Scientist: One glutamine in a target loop is contacted by four residues of the starting nanobody. The target is a DUF1542 domain-containing protein from Bacillales, and both chains are numbered sequentially, without antibody numbering.

Target: TQGKAAIDAIQVDATVKPKANQAIEVKAEDTKESIDQSDQLTAEEKTEALAMIKQITDQAKQGITDATTTAEVEKAKAQGLDAFDNIQIDLTEKQKAIEELETALD

Starting nanobody: EVQLVESGGGLVQAGGSLRLSCAASGSGFSTSNVGWYRQAPGKQRVVVASILSGGIILYSNSVKGRFTISRDNAKNTVYLQMNSLKPEDTAVYYCWLRSRNGRDYWGQGTQVTVSS

This is the structural model for those sequences.
Amino acid sequence: TQGKAAIDAIQVDATVKPKANQAIEVKAEDTKESIDQSDQLTAEEKTEALAMIKQITDQAKQGITDATTTAEVEKAKAQGLDAFDNIQIDLTEKQKAIEELETALD
Amino acid sequence: EVQLVESGGGLVQAGGSLRLSCAASGSGFSTSNVGWYRQAPGKQRVVVASILSGGIILYSNSVKGRFTISRDNAKNTVYLQMNSLKPEDTAVYYCWLRSRNGRDYWGQGTQVTVSS
């Protein structure tokens, strides 16, 4: 009885994974929206950012799917949310080209 | 309506450091894209670094690894930590904010001069 109760206690509540997946999706959409509102990125740089967002989303959802405890779900969720905040994009090509054109027009 | 006030500029020797601050007035800072542009004499104003409202950080390649942008939404403030400064970094640095409505706001600018 004690062993069965302990085993049952480690099972993930049916609502935990859907809520964690929703949090990941909301963050992904917020991140995509900020890219759409930016005109500092080239089309190529936007494509790179969107690919990174997709990769982070897929990895976080897989981690949530694979989790077998509530703690593991929360860890996978937290790691995924943090990964969105660590996306960095170099602007070198766009900025250099704009600066060179403007200098030539002077 | 948003007003931006920069501080922290000045004269520094090559290899030195400065930290710029920009305080924003008004509402909506946390949902805005914010950042720093600079304008060297005879050149156009160009982006140095920005933080999009979704958290993505953008750096010009010329400053990556040397400059760090950060924001404090509780204080409505964006910062630019400038390390390993070079004479080429000499410029007027402008705080920039783009509201969710797409309107741009600019600070008055703060001079950064890096002597060799």

Colleague: That is the target's Gln40. Nearby, the binder's CDR2 pairs with the target backbone from Ile87 to Leu91. All structures and binding outcomes here are computed, not measured.

Scientist: The first step is p.Asn33Asp + p.Leu58Ile + p.Arg98Lys. In CDR1, Asn33 grazes the target's Ser34; in CDR2, Leu58 rests on Gln40, Leu41, Ile89 and Leu91; in CDR3, Arg98 salt-bridges Asp39. Is predicted binding preserved, improved or reduced?

Colleague: Preserved, so the start remains the baseline, our best design so far. Ile58 loses Ile89 and Asp33 has no steady contact, but Lys98 keeps the bridge, suggesting either positive side chain can serve.

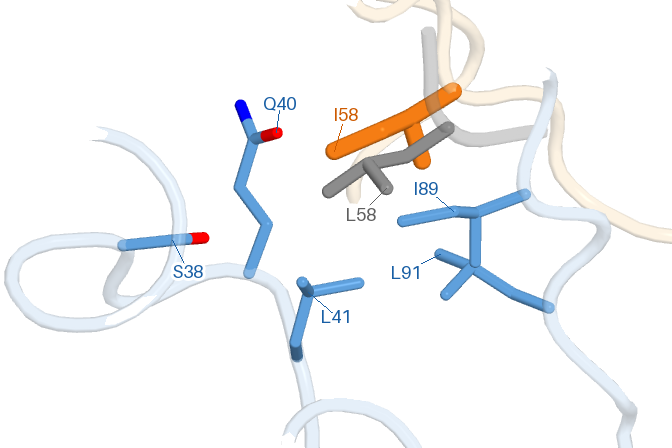
Binder substitution p.Leu58Ile near target Gln40, Leu41, Ile89 and Leu91, with the old side chain gray, the new orange and target residues blue. Dashes in these pictures mark polar contacts in a single prediction; the text goes by what most predictions agree on, which may be fewer bonds.

Scientist: Take p.Ile57Arg + p.Tyr59Asp + p.Arg100Lys. CDR2's Ile57 and Tyr59 make the backbone pairing, and CDR3's Arg100 bridges the target's Glu33. Would this help or hurt the modelled interaction?

Colleague: Neither, really, and the baseline stays. Arg57 and Asp59 add hydrogen bonds to the target's Asp85 backbone and Gln88, while Lys100 loses the bridge. The pairing survives, probably because it needs only main-chain atoms.

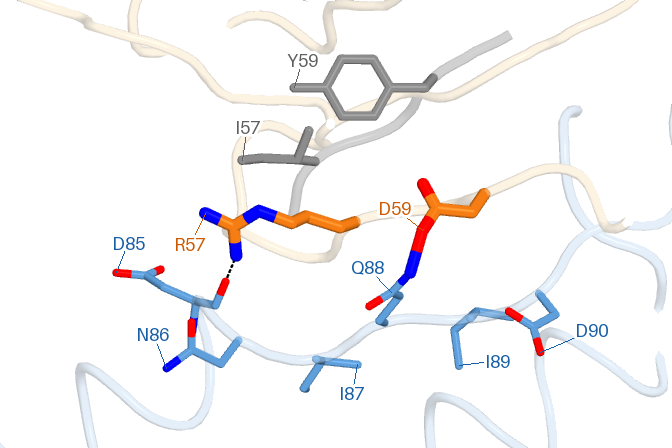
Substitutions p.Ile57Arg + p.Tyr59Asp beside target Asp85 through Asp90.

Scientist: CDR2's Ile56 sits against the target's Thr31, Ile35 and Ile87. Is the p.Ile56Val variant predicted to hold on as well as before?

Colleague: Yes, and even better; it becomes the baseline. Val56 keeps both isoleucines and gives up Thr31. A smaller hydrophobic group may fit more easily, though the contacts show no obvious gain.

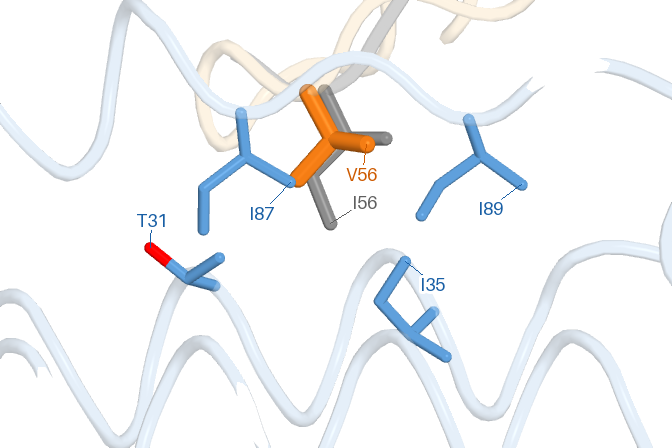
Substitution p.Ile56Val near target Thr31, Ile35 and Ile87.

Scientist: CDR2's Leu52 lies on the target's Ser34 and Ile35, and CDR3's Trp96 on Gln40. True or false: p.Leu52Ile + p.Trp96Tyr would favor predicted binding.

Colleague: False; it strongly disfavors it, leaving no reliable pose. Isoleucine's earlier branching might fit the helix poorly, but either substitution could be responsible.

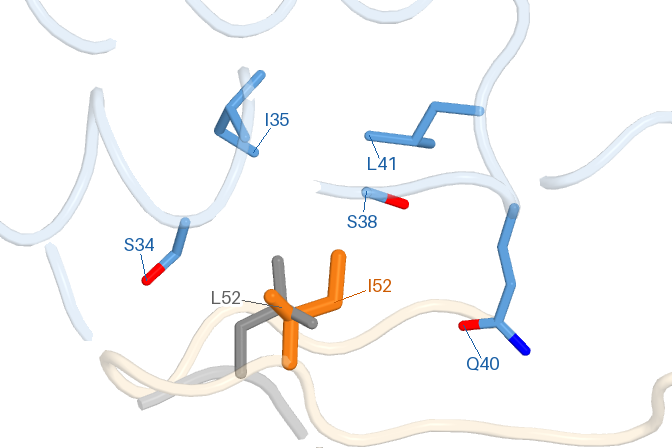
Substitution p.Leu52Ile near target Ser34, Ile35 and Gln40.

Scientist: Val56 touches the target's Ile35 and Ile87, while CDR3's Ser99 has no steady partner. Does p.Val56Ile + p.Ser99Gly strengthen or weaken the computed complex?

Colleague: Weakens it. Ile56 regains Thr31, Gly99 makes no lasting contact, and the binder's Leu52 loses Ile35. That fits the earlier preference for valine, though glycine may contribute.

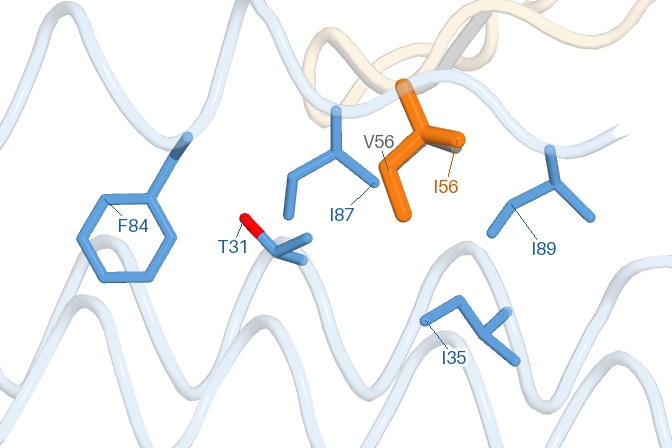
Substitution p.Val56Ile near target Thr31, Ile35 and Ile87.

Scientist: Now p.Gly55Arg + p.Ile57Val + p.Leu58Lys, all in CDR2. Gly55 skims the target's Phe84, Asp85 and Ile87, Ile57 pairs with its backbone, and Leu58 covers Leu41, Ile89 and Leu91. What happens to predicted binding?

Colleague: It is greatly reduced, with no trustworthy placement. Burying lysine among hydrophobic residues is one plausible cost, and replacing the glycine is another.

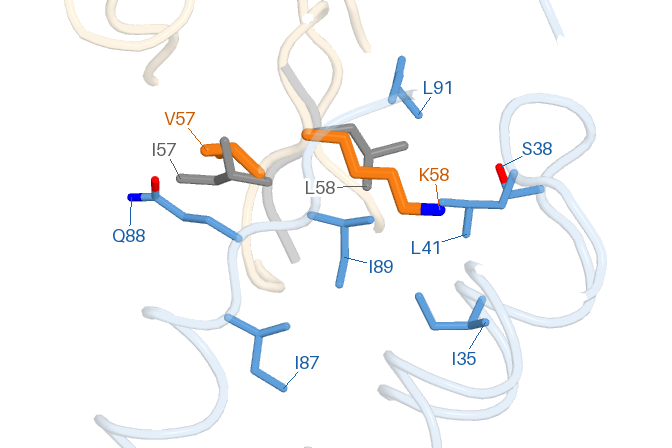
Substitutions p.Ile57Val + p.Leu58Lys, laid onto the baseline's pose, near target Leu41, Ile89 and Leu91.

Scientist: Would p.Leu52Phe + p.Gly55Leu help or hurt in the model? Leu52 meets the target's Ser34 and Ile35, and Gly55 lies just off Asp85.

Colleague: Hurt, badly, and the pose becomes uncertain. Both add bulk, which may crowd CDR2 against the target.

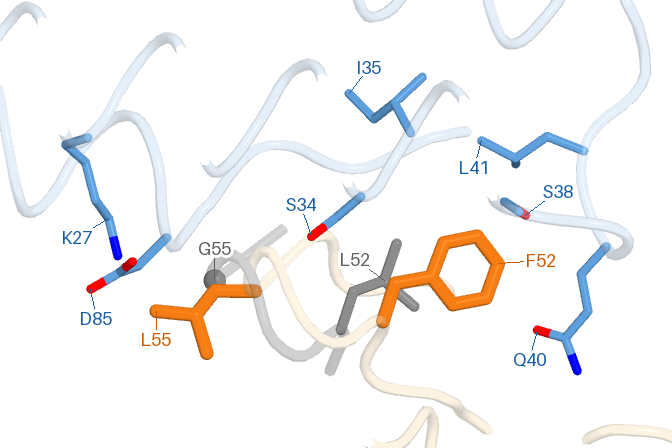
Substitutions p.Leu52Phe + p.Gly55Leu near target Ser34, Ile35 and Asp85.

Scientist: With p.Gly55Lys + p.Val56Tyr, that glycine changes alongside the valine touching the target's Ile35 and Ile87. Is the variant expected to hold on as well?

Colleague: No, far less well, and no dependable pose emerges. Tyrosine may be too large here, or the turn may need glycine's backbone freedom.

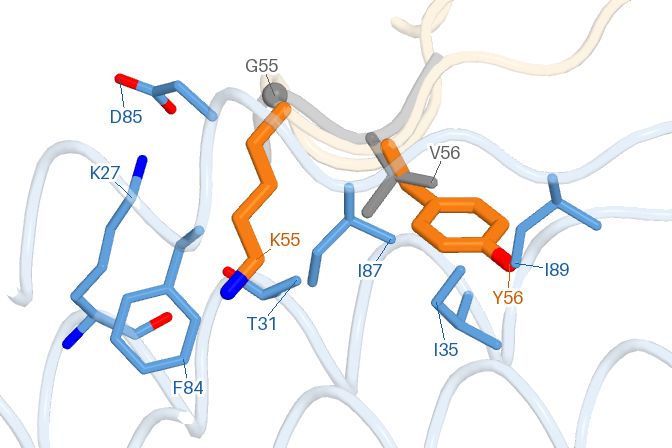
Substitutions p.Gly55Lys + p.Val56Tyr, laid onto the baseline's pose, near target Ile35, Asp85 and Ile87.

Scientist: CDR2's Ser50 hydrogen-bonds to the target's Gln40. True or false: p.Ser50Arg would favor modelled binding.

Colleague: False; this substitution alone sharply disfavors it and leaves the pose unresolved. The tight space around Gln40 probably cannot accommodate a long, charged side chain.

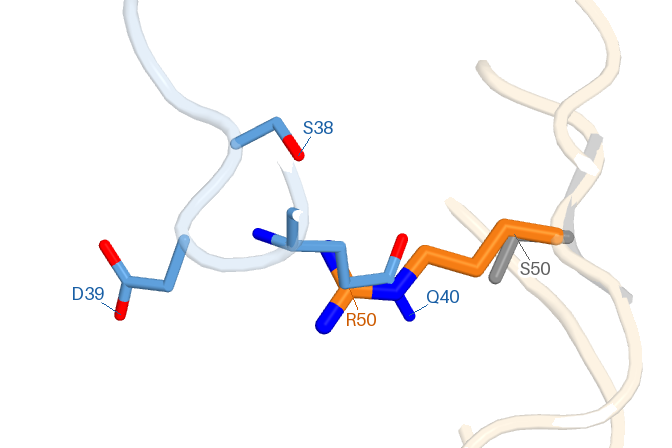
Substitution p.Ser50Arg, laid onto the baseline's pose, near target Ser38, Asp39 and Gln40.

Scientist: Asn33 brushes the target's Ser34, and Val56 contacts Ile35 and Ile87. Does p.Asn33Gln + p.Val56Ser strengthen or weaken the predicted complex?

Colleague: Weakens it greatly, with no credible placement. Polar serine would poorly cover two isoleucines, although the longer Gln33 could share the blame.

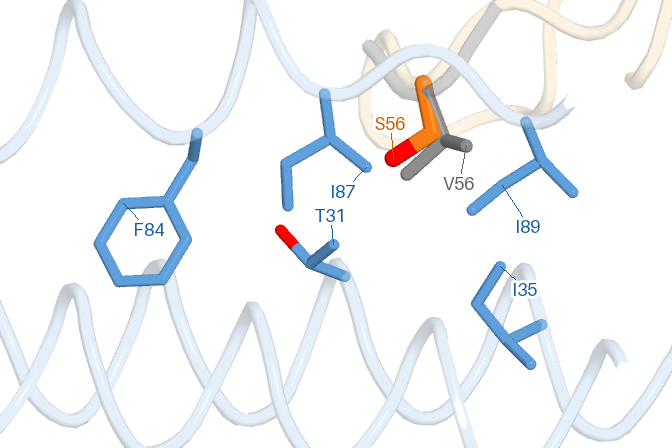
Substitution p.Val56Ser, laid onto the baseline's pose, near target Ile35 and Ile87.

Scientist: CDR2's Gly54 hydrogen-bonds through its backbone to the target's Lys27; CDR3's Asn101 has no stable contact. Is computed binding preserved, improved or reduced following p.Gly54Gln + p.Asn101Gly?

Colleague: Improved, and both carry forward. Gln54 keeps that bond, adds a side-chain bond to Lys27 and lies along Asp30, Thr31 and Ser34. This plausibly explains the gain, though Gly101, still without a partner, could act indirectly.

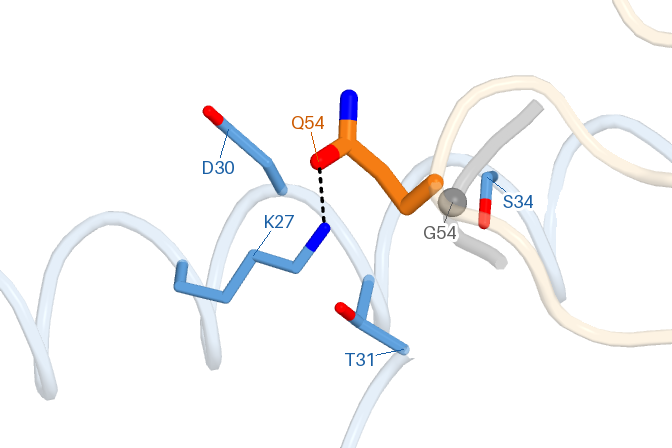
Substitution p.Gly54Gln beside target Lys27, Asp30, Thr31 and Ser34.

Scientist: Would p.Ser50Thr, at the serine bonded to the target's Gln40, help or hurt the predicted interaction?

Colleague: Hurt. Thr50 keeps the bond and presses against Gln40, but the binder's Asn33 and Arg98 lose bonds to the target backbone at Ser34 and Gln37. The extra methyl may shift the fit.

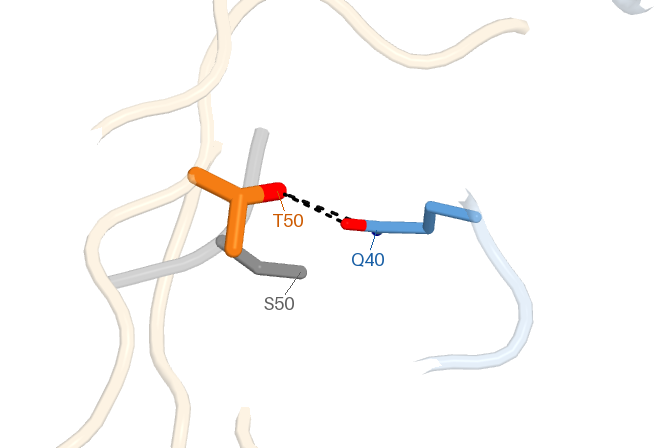
Substitution p.Ser50Thr beside target Gln40.

Scientist: And p.Ser50Thr + p.Ser99Arg? Ser50 bonds to the target's Gln40, while Ser99 only skims Gln37. Is it predicted to hold on as well as the baseline?

Colleague: No, much less well, without a convincing pose. Threonine already costs something alone; why adding arginine deepens the loss is unclear.

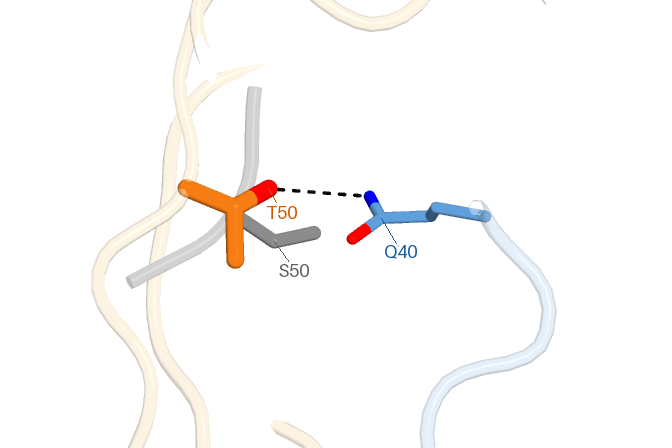
Substitution p.Ser50Thr with target Gln40.

Scientist: Ile57 pairs with the target backbone and touches Gln88, Trp96 rests on Gln40, and Ser99 skims Gln37. True or false: p.Ile57Leu + p.Trp96Phe + p.Ser99Arg would favor predicted binding.

Colleague: True, and all three enter the baseline. Leu57 and Arg99 keep their predecessors' contacts, while Phe96 only brushes Gln40 and the target's Lys96. The framework's Tyr37 and Arg45 now engage that lysine, perhaps because the smaller ring makes room, though no substitution is isolated. Arg99 is evidently tolerated here.

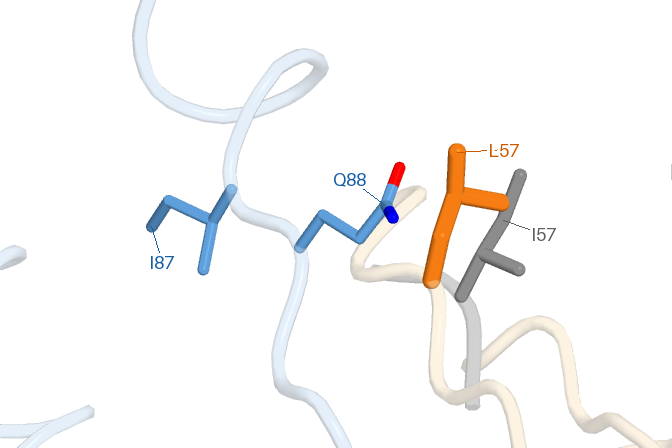
Substitution p.Ile57Leu beside target Ile87 and Gln88.

Scientist: CDR2's Ser53 grazes the target's Ser34, Gly55 grazes Asp85 and Ile87, and CDR3's Asp104 bridges Lys96. Does p.Ser53Arg + p.Gly55Phe + p.Asp104Glu strengthen or weaken the modelled complex?

Colleague: Weakens it severely, and the placement is unreliable. Glutamate retains the charge, so I suspect the added bulk in CDR2.

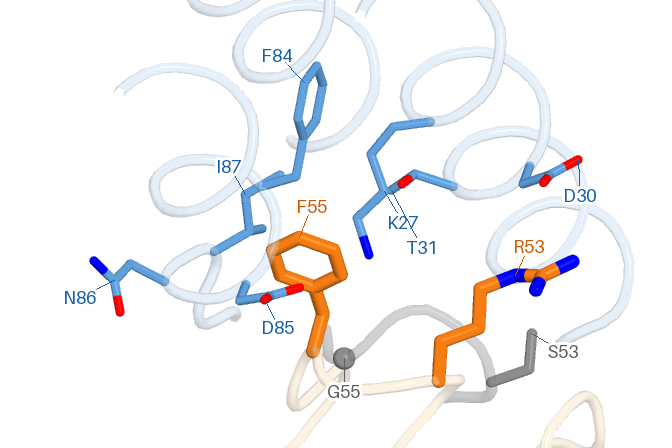
Substitutions p.Ser53Arg + p.Gly55Phe, laid onto the baseline's pose, near target Lys27, Asp30, Asp85 and Ile87.

Scientist: Gln54 bonds to the target's Lys27 and lies on Asp30 and Thr31. Is predicted binding preserved, improved or reduced following p.Gln54His?

Colleague: Greatly reduced, with no secure pose. A rigid ring may fail to reach Lys27 as the flexible amide does. Since the earlier glycine allowed a pose, poor fit probably matters too.

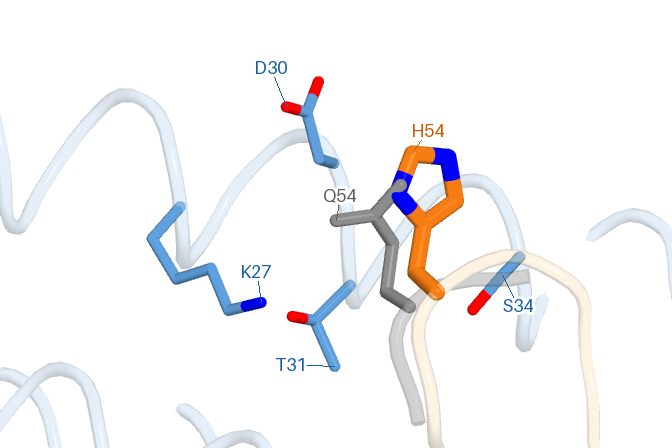
Substitution p.Gln54His near target Lys27, Asp30 and Thr31.

Scientist: Leu57 and Tyr59 both pair with the target backbone and touch Gln88. Would p.Leu57Lys + p.Tyr59Ala help or hurt the computed interaction?

Colleague: Help, so both are kept. The pairing persists, the Gln88 packing disappears, and the framework's Val46 gains contact with the target's Glu93. Those side chains seem dispensable, but the contacts hardly explain the improvement.

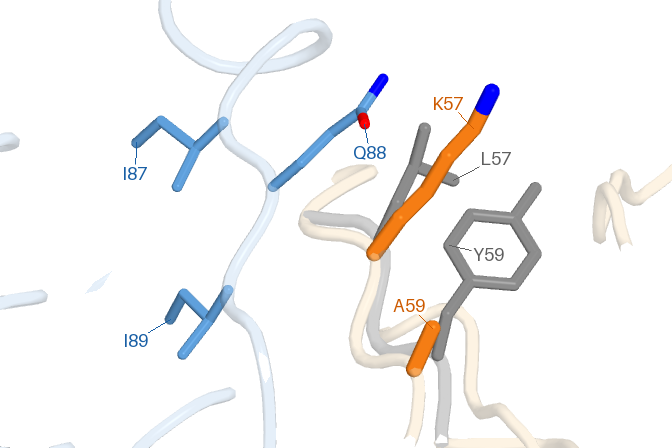
Substitutions p.Leu57Lys + p.Tyr59Ala beside target Ile87, Gln88 and Ile89.

Scientist: Which design is best overall?

Colleague: That one, predicted to bind far better than the start, with a confidently modelled interface. It carries p.Gly54Gln + p.Ile56Val + p.Ile57Lys + p.Tyr59Ala + p.Trp96Phe + p.Ser99Arg + p.Asn101Gly.

Final nanobody: EVQLVESGGGLVQAGGSLRLSCAASGSGFSTSNVGWYRQAPGKQRVVVASILSQGVKLASNSVKGRFTISRDNAKNTVYLQMNSLKPEDTAVYYCFLRRRGGRDYWGQGTQVTVSS

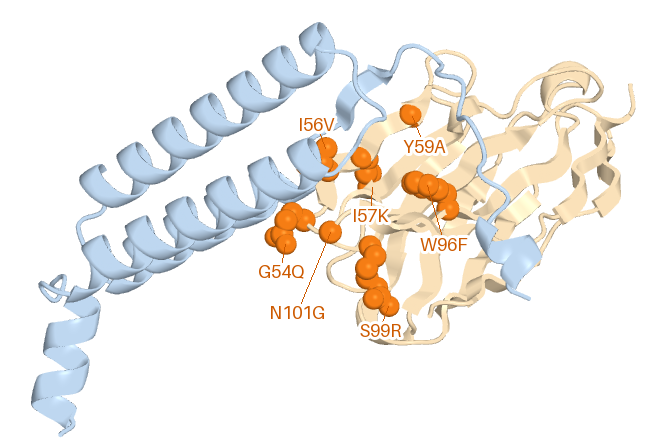
The final complex, with the target pale blue, the binder pale orange and side chains differing from the start as orange spheres.

Scientist: So what does this target want from a binder?

Colleague: The predictions favor backbone pairing with the target's Ile87 to Leu91 through binder positions 57, 59 and 61, with varied side chains tolerated at 57 and 59. They favor small Ser50, with Tyr37, bonding to the target's Gln40, and flexible Gln54 reaching its Lys27. Modest hydrophobic residues, Leu52, Val56 and Leu58, cover the patch around the target's Ile35, Leu41, Ile87 and Ile89.

At the edges of the best model, the binder's Lys64, Arg98, Arg100 and Asp104 salt-bridge the target's Asp90, Asp39, Glu33 and Lys96 respectively. Framework residues 45 and 47 pair with the target backbone at Lys96 and Lys94, and the binder's Phe96 also rests on that Lys96.

The predictions argue against enlarging Ser50 or putting histidine at 54. Less certainly, because other substitutions always came along, they argue against replacing Gly55 or Leu52, placing a bulky or polar residue at 56, and burying a charge at 58.